# Designing a minibinder against an MTH1187 family thiamine-binding protein

Target, a bacterial MTH1187 family thiamine-binding protein: MATASLTISADTGDGIREYVAIALDVLDELGIHYELTSMATNMEGDVATLCHALTLIHERCHAHGAVRVGSLLKIDDRIDTAQTLASKIQHVQAYRARASAKG

Starting binder, 80 residues: SEEELQEQILEDLKDTFAFQMYMSVIPDGKSADEVFEYLKELMEEYVDEQAAELPINAEEVKEEALEILEELRDLFKLLQ

Predicted structure:
């Protein structure tokens, strides 16, 4: 299982939140766990599923009216340990998981 | 460590800044100065989000991130 960070860019400044919403809809439909930040959407899943999500996101952004879509997908893929967003989301998720366990 | 966390955050910001500068400056109607102001605001929000949960120095990270963003702005102004 991998973790990833996704940033989407479209050619309109006013429409960026609509394209982020499109991306989140795709992630929801594919059952991908994600956490949104101001700079990126952090995700977890197998590499094939994350890449498939990216393809769908591009297709839907174009269908929505974007003539140019850019994406930055950073994948951290490890096979030696189970990796989740809690261990990768710039330490935020690990802290939240620890706080919940103490609850 | 705190230093390792801050380095990772700065690396992630650098990658995102370069990507957004490239994507936004190349289309007509966006200047490197406009993109700079947009990314600066997002960066400040992001660093505050991280500092709420992680043991980092938010002001130090913002200062270093701003230097990186200023260098990228100046570079992309040369390409315009």
């Amino acid at each position: 299982m991998a973790t990833a960070s996704l940033t989407i860019s479209a050619d309109t400044g006013d429409g960026i939140r609509e394209y982020v919403a499109i991306a989140l809809d795709v992630l929801d439909e594919l059952g991908i766990h994600y956490e949104l930040t101001s700079m990126a959407t952090n995700m977890e899943g197998d590499v094939a599923t994350l890449c498939h999500a990216l393809t769908l996101i591009h297709e839907r952004c174009h269908a929505h009216g974007a003539v140019r879509v850019g994406s930055l997908l950073k994948i951290d893929d490890r096979i030696d340990t189970a990796q989740t967003l809690a261990s990768k989301i710039q330490h935020v998720q690990a802290y939240r998981a620890r706080a919940s366990a103490k609850g | 460590s705190e230093e390792e966390l801050q380095e990772q955050i700065l690396e992630d910001l650098k990658d995102t800044f370069a990507f957004q500068m490239y994507m936004s400056v190349i289309p007509d109607g966006k200047s490197a100065d406009e993109v700079f102001e947009y990314l600066k605001e997002l960066m400040e929000e992001y660093v505050d989000e991280q500092a709420a949960e992680l043991p980092i120095n938010a002001e130090e990270v913002k200062e270093e991130a701003l230097e990186i963003l200023e260098e990228l702005r100046d570079l992309f102004k040369l390409l315009q």

All structures and binding outcomes here came from computation, and none was tested experimentally.

## The target's Thr37–Met39 loop and strand face

Round 1 introduced p.Tyr46Leu and p.Glu49Leu into the binder's helix 2, and predicted affinity decreased sharply. Tyr46 had rested against target Thr37 and Met39 and made a backbone hydrogen bond with Ser38, while Glu49 had only grazed that loop. The variant could not be placed reliably, perhaps because two leucines suited this partly polar surface poorly.

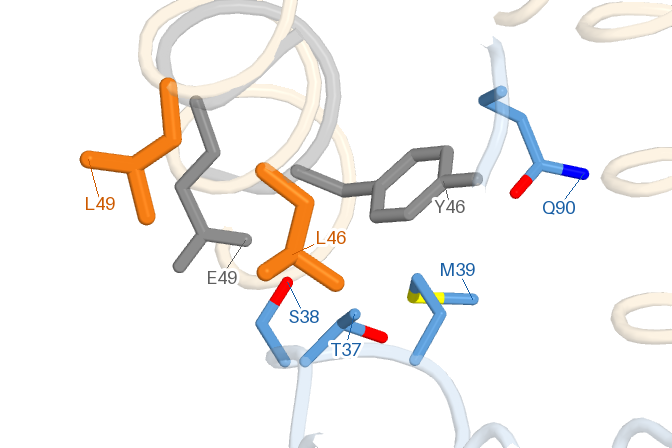
Binder p.Tyr46Leu and p.Glu49Leu, laid onto the earlier pose near target Thr37, Ser38 and Met39, with old side chains gray, new ones orange and target residues blue. Dashes in these pictures mark polar contacts in a single prediction; a bond that most other predictions lack is treated as absent in the text.

In round 2, p.Phe19Thr with p.Glu53Trp was far inferior by the score. Phe19, on helix 1, had covered target strand residues Thr7, Ser9, Gly70, Ser71 and Leu72, and Glu53 had leaned on target Tyr95. No dependable binding mode emerged. Threonine was probably too small to replace the ring, though the tryptophan could also have interfered.

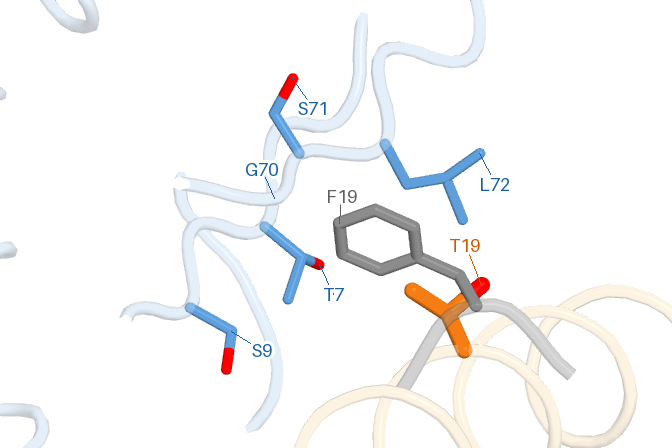
Binder p.Phe19Thr with target Thr7, Ser9, Gly70, Ser71 and Leu72.

Round 3 paired p.Leu5Ile with p.Met23Gly and was predicted to weaken binding. Leu5 had no lasting target contact, whereas Met23 had lain across target Ser9, Arg68 and Gly70. The new pose was uncertain. Glycine, which lacks a side chain and destabilizes helices, was the likelier cause.

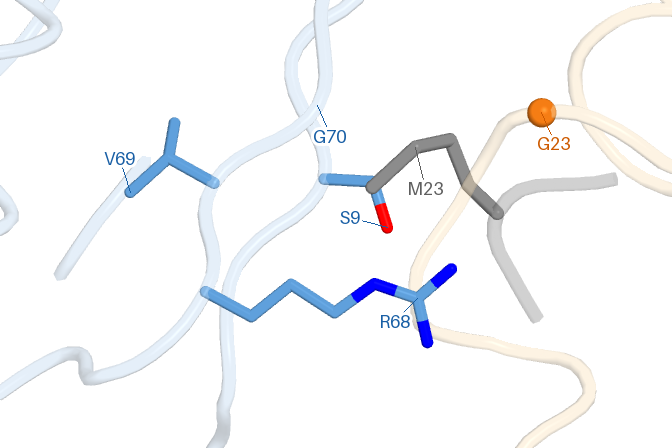
Binder p.Met23Gly with target Ser9, Arg68 and Gly70.

With p.Tyr22Gln and p.Glu53Gln in round 4, predicted affinity was essentially unchanged. Binder position 22 skimmed target Arg68 either way, and position 53 traded contact with target Tyr95 for a backbone hydrogen bond with Arg96. The starting design remained the running best.

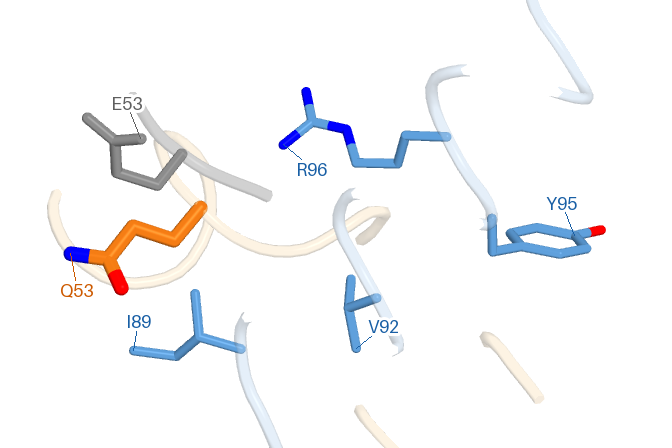
Binder p.Glu53Gln with target Val92, Tyr95 and Arg96.

## Around target Met39, Ser9 and Arg68

Round 5 tested p.Thr16Ser and p.Met43Arg, which were superior by the score and were carried forward. Ser16 still touched target Met39, while Arg43 gave up methionine's faint contact with it. Elsewhere, binder Glu49 gained hydrogen bonds to target Ser38 and its backbone, Leu42 swapped a backbone hydrogen bond with Ser38 for packing, and Phe17 left Met39. The benefit may have come indirectly, from helix 2 resettling against the loop.

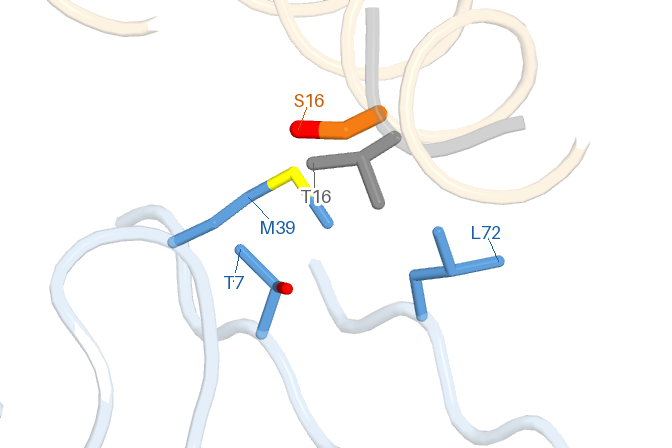
Binder p.Thr16Ser with target Thr7, Met39 and Leu72.

Predicted affinity increased in round 6 with p.Ser16Val and p.Asp28Tyr, and both were kept. Val16 offered target Met39 a nonpolar partner. Asp28, on helix 1, had sat near the like-charged target Asp11; Tyr28 instead hydrogen-bonded to the backbone of target Ser9 and nestled against Ser9, Ala10, Asp11 and Arg68. Binder Pro27 gained a backbone hydrogen bond with Arg68, although Met23 lost some packing. Replacing repulsion with broad contact plausibly explained much of the gain.

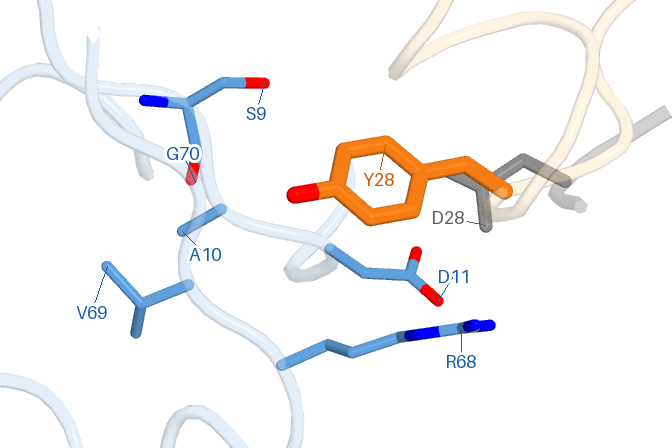
Binder p.Asp28Tyr with target Ser9, Ala10, Asp11 and Arg68.

Round 7, p.Phe36Tyr with p.Glu53Arg, was level with the running best by the score and was set aside. Binder position 36 stayed clear of the target. Arg53 replaced a backbone hydrogen bond to target Arg96 with one to Gln93 and formed a salt bridge with Glu35, apparently for no net benefit.

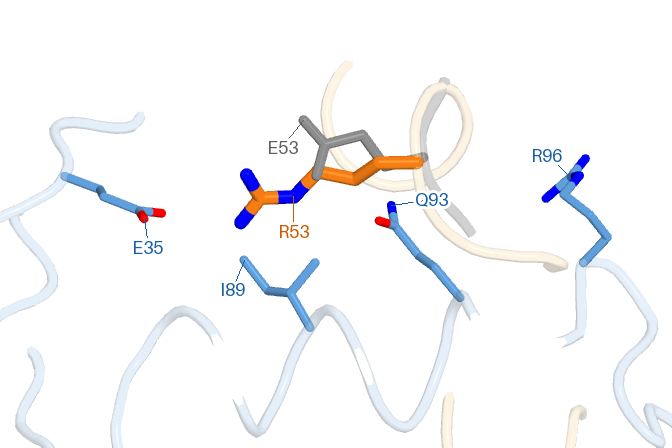
Binder p.Glu53Arg with target Glu35, Gln93 and Arg96.

The round 8 substitutions, p.Gln20His and p.Pro27Gln, were predicted to strengthen binding and entered the running best. His20 brushed target Thr7, Ile8 and Ser9, as glutamine had. Gln27 retained the backbone hydrogen bond with target Arg68 and replaced proline's packing with a further hydrogen bond, while binder Tyr28 gained one to Ser9. Glutamine's amide, which can accept hydrogen bonds from arginine, seemed the likelier contributor.

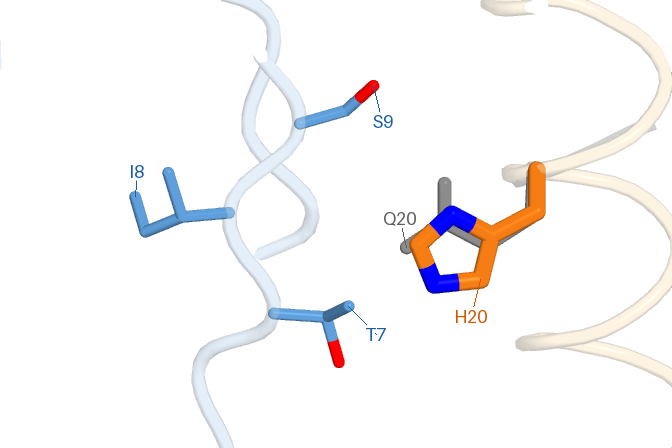
Binder p.Gln20His with target Thr7, Ile8 and Ser9.

## Target Ser38, Met39 and Lys74

In round 9, p.Tyr38Phe and p.Glu49Gln made the design far inferior by the score. Binder position 38 lost a marginal contact with target Ile16. Gln49 kept its hydrogen bonds to target Ser38 but no longer lay snugly against it. These small differences did not explain so large a drop, though glutamate's charge or tyrosine's hydroxyl may have mattered.

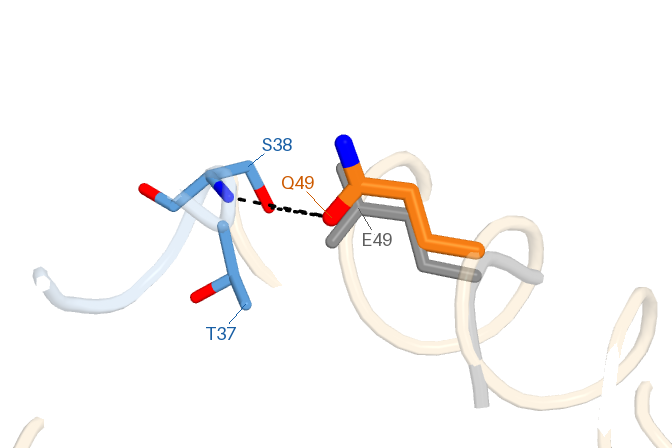
Binder p.Glu49Gln with target Thr37 and Ser38.

Round 10 brought p.Leu42Met and p.Glu45Asp; predicted affinity increased, and both were retained. Leu42 had pressed on target Met39 alone, whereas the longer, flexible Met42 reached Ser38 too. Position 45 only grazed Ser38, before and after. Binder Asp12 gained contact with Met39, and Tyr46 lost its backbone hydrogen bond with Ser38. Fuller enclosure of the loop may have outweighed that loss.

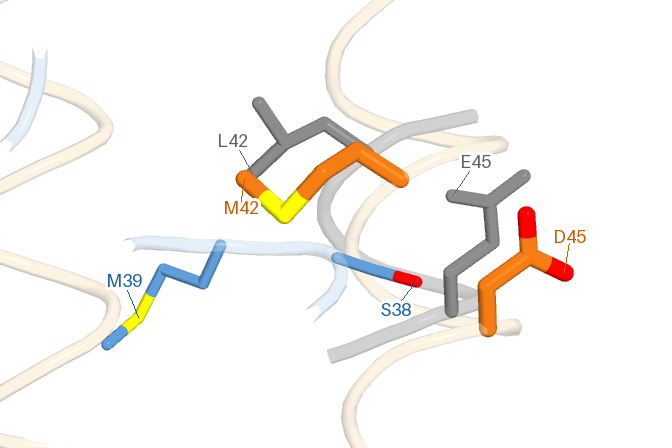
Binder p.Leu42Met and p.Glu45Asp with target Ser38 and Met39.

For round 11, p.Leu5Phe and p.Asp12Met were predicted to weaken binding greatly. Phe5 made firmer contact with target Val92 than leucine had. However, Met12 lost aspartate's salt bridge with target Lys74 and its contact with Met39, merely skimming Ser5, Ala40 and Lys74. The extra hydrophobic contact seemingly could not repay the missing charge pair.

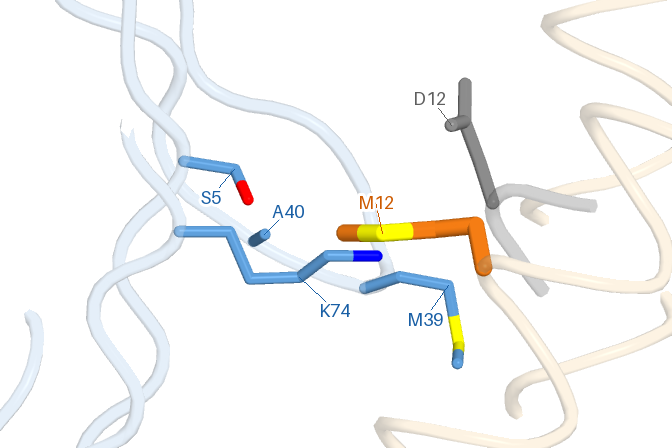
Binder p.Asp12Met with target Ser5, Met39, Ala40 and Lys74.

Round 12 combined p.Met42His and p.Glu53Leu, and the result was inferior by the score. His42 hardly reached target Ser38 and Met39, where methionine had fitted closely. Leu53 brushed target Ile89, whereas Glu53 by then had no persistent partner. Binder Leu5, Phe17 and Pro55 gained contacts, but Asp12 left Met39. A rigid, polar ring probably followed the loop less well.

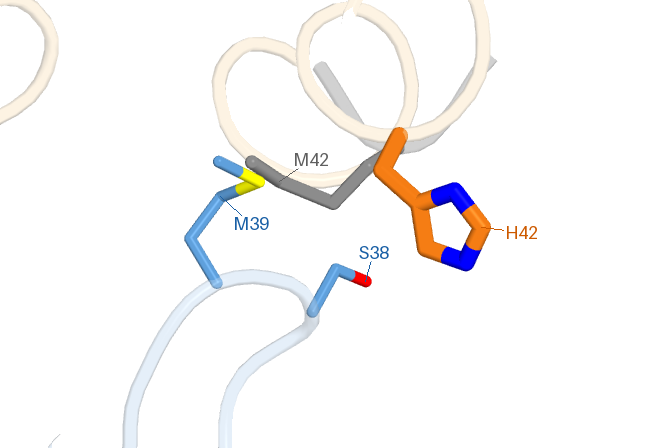
Binder p.Met42His with target Ser38 and Met39.

Predicted affinity decreased in round 13 with p.Val16Ile and p.Glu53Arg. Ile16 stayed on target Met39, and Arg53 again paired with target Glu35. Binder Phe17 gained contact with Met39, but Asp12 and Leu13 lost theirs. Because Arg53 had been tolerated in round 7, albeit in another background, crowding by the larger isoleucine was the more likely explanation.

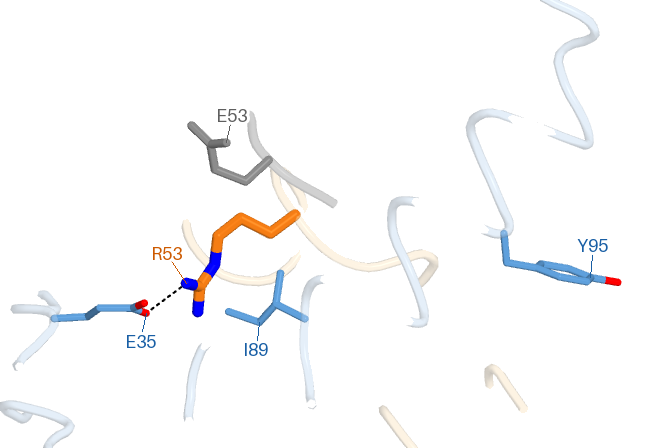
Binder p.Glu53Arg with target Glu35, Ile89 and Tyr95.

## Along the binder's helix 1

Round 14 tried p.Glu2Gln and p.Ser24Asn, which left predicted affinity about the same and were not kept. Binder position 2 stayed off the interface, and position 24 remained in glancing contact with target Ser9. Binder Phe19 additionally reached target Ile8, without evident benefit.

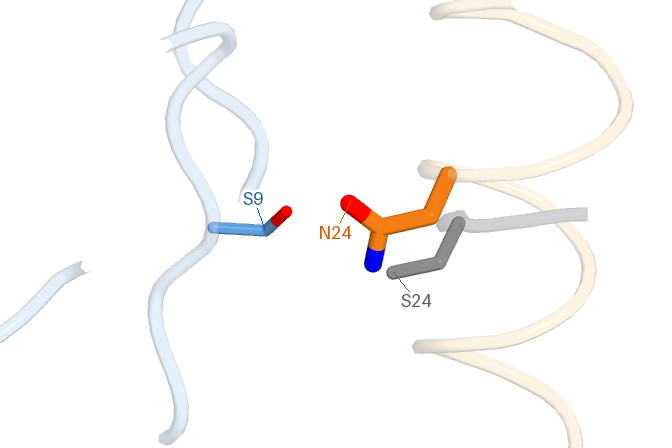
Binder p.Ser24Asn with target Ser9.

In round 15, p.Glu4Asp with p.Asp12Leu was markedly inferior by the score. Neither residue at binder position 4 engaged the target. Leu12 lost the salt bridge with target Lys74 and the contact with Met39, and binder Pro55 gained contact with target Val92. Together with round 11, this suggested that position 12 needed its negative charge.

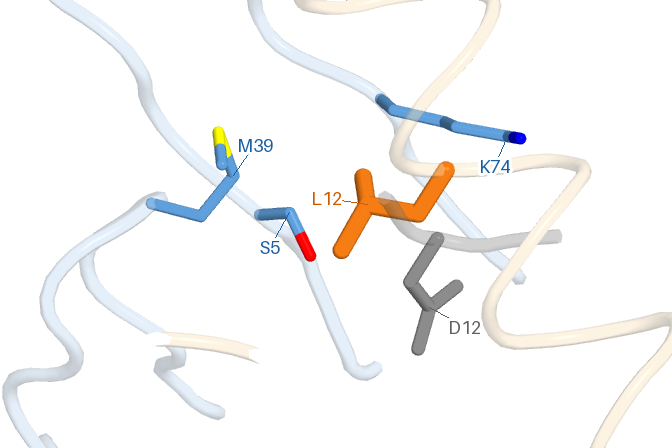
Binder p.Asp12Leu with target Ser5, Met39 and Lys74.

Round 16, p.Tyr28Arg plus p.Met42Ile, was predicted to weaken binding. Arg28 preserved the hydrogen bonds to target Ser9 and added one to the Arg68 backbone, but lost tyrosine's packing against both. Ile42 touched target Met39 but no longer Ser38. Binder Tyr46 regained its backbone hydrogen bond, while Asp12 left Met39. Close fit appeared to matter more than extra hydrogen bonds, though either substitution could have been responsible.

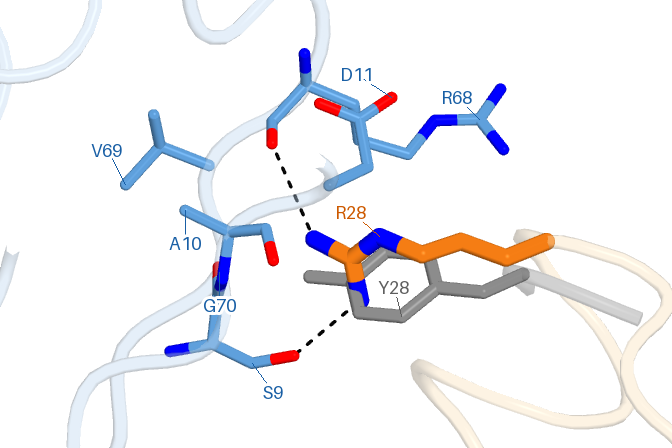
Binder p.Tyr28Arg with target Ser9, Ala10, Asp11 and Arg68.

With p.Leu13Lys and p.Glu53His in round 17, predicted affinity decreased steeply. Leu13 had rested on target Met39, Glu53 had no regular partner, and the variant found no trustworthy pose. Since position 53 had tolerated other polar residues, placing a charge against the hydrophobic Met39 was the stronger suspect.

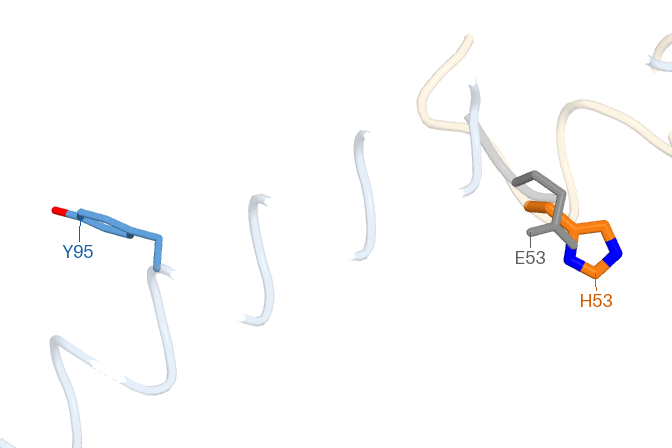
Binder p.Glu53His with target Tyr95.

Round 18 introduced p.Tyr28Gly and p.Asp45Glu, a pair inferior by the score. Gly28 lost tyrosine's hydrogen bonds and packing, keeping only a faint touch on target Arg68, and binder Gln27 lost a hydrogen bond to that arginine. Glu45 grazed target Ser38 just as aspartate had, so the missing ring probably accounted for the decline.

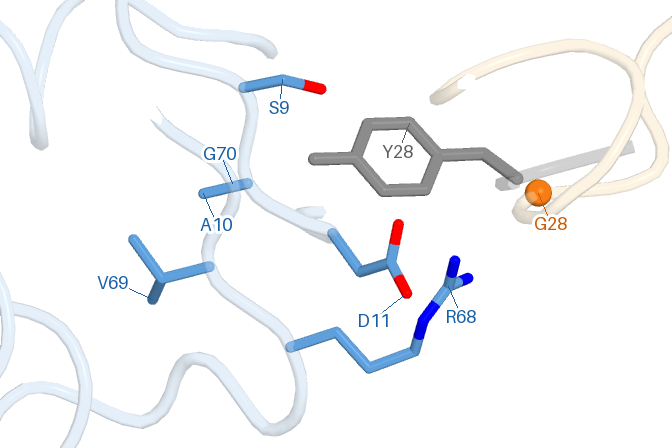
Binder p.Tyr28Gly with target Ser9, Ala10, Asp11 and Arg68.

## The interface as a whole

The best design overall came from round 10. It carried p.Thr16Val, p.Gln20His, p.Pro27Gln, p.Asp28Tyr, p.Leu42Met, p.Met43Arg and p.Glu45Asp, was far superior to the start by the score, and had a confidently modelled interface.

Final binder: SEEELQEQILEDLKDVFAFHMYMSVIQYGKSADEVFEYLKEMREDYVDEQAAELPINAEEVKEEALEILEELRDLFKLLQ

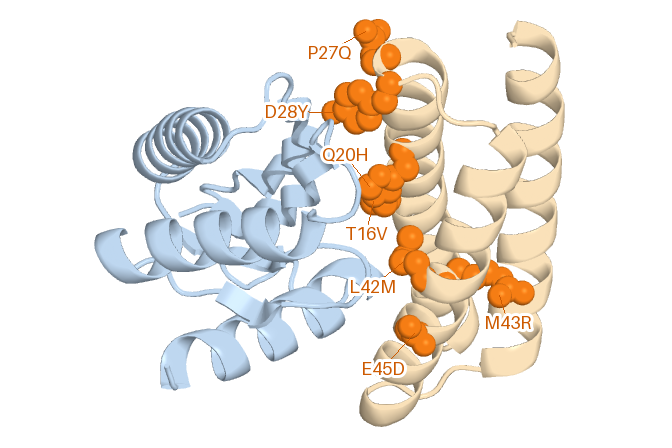
The final complex, with the target pale blue, the binder pale orange and side chains that differ from the start as orange spheres.

Substitutions came in pairs, so preferences at single positions remained inferences. The predictions favored surrounding target Met39 with well-fitted, largely nonpolar binder side chains: Leu13, a compact Val16, a flexible Met42 and Tyr46. On the target's strands, they favored an aromatic Phe19 with Met23 alongside. Polar anchors bordered this core: binder Asp12 and Asp15 paired with target Lys74, Glu49 hydrogen-bonded to Ser38, and Gln27 to Arg68. Binder Tyr28 supplied both a broad ring and hydrogen bonds at target Ser9.

The predictions disfavored nonpolar residues at binder position 12, a charge at 13, histidine at 42, aspartate at 28 beside target Asp11, and shrinking the side chains at 19, 23 or 28. No variant altering Glu49 fared well, and none altering the peripheral position 53 brought a gain, even with a new salt bridge.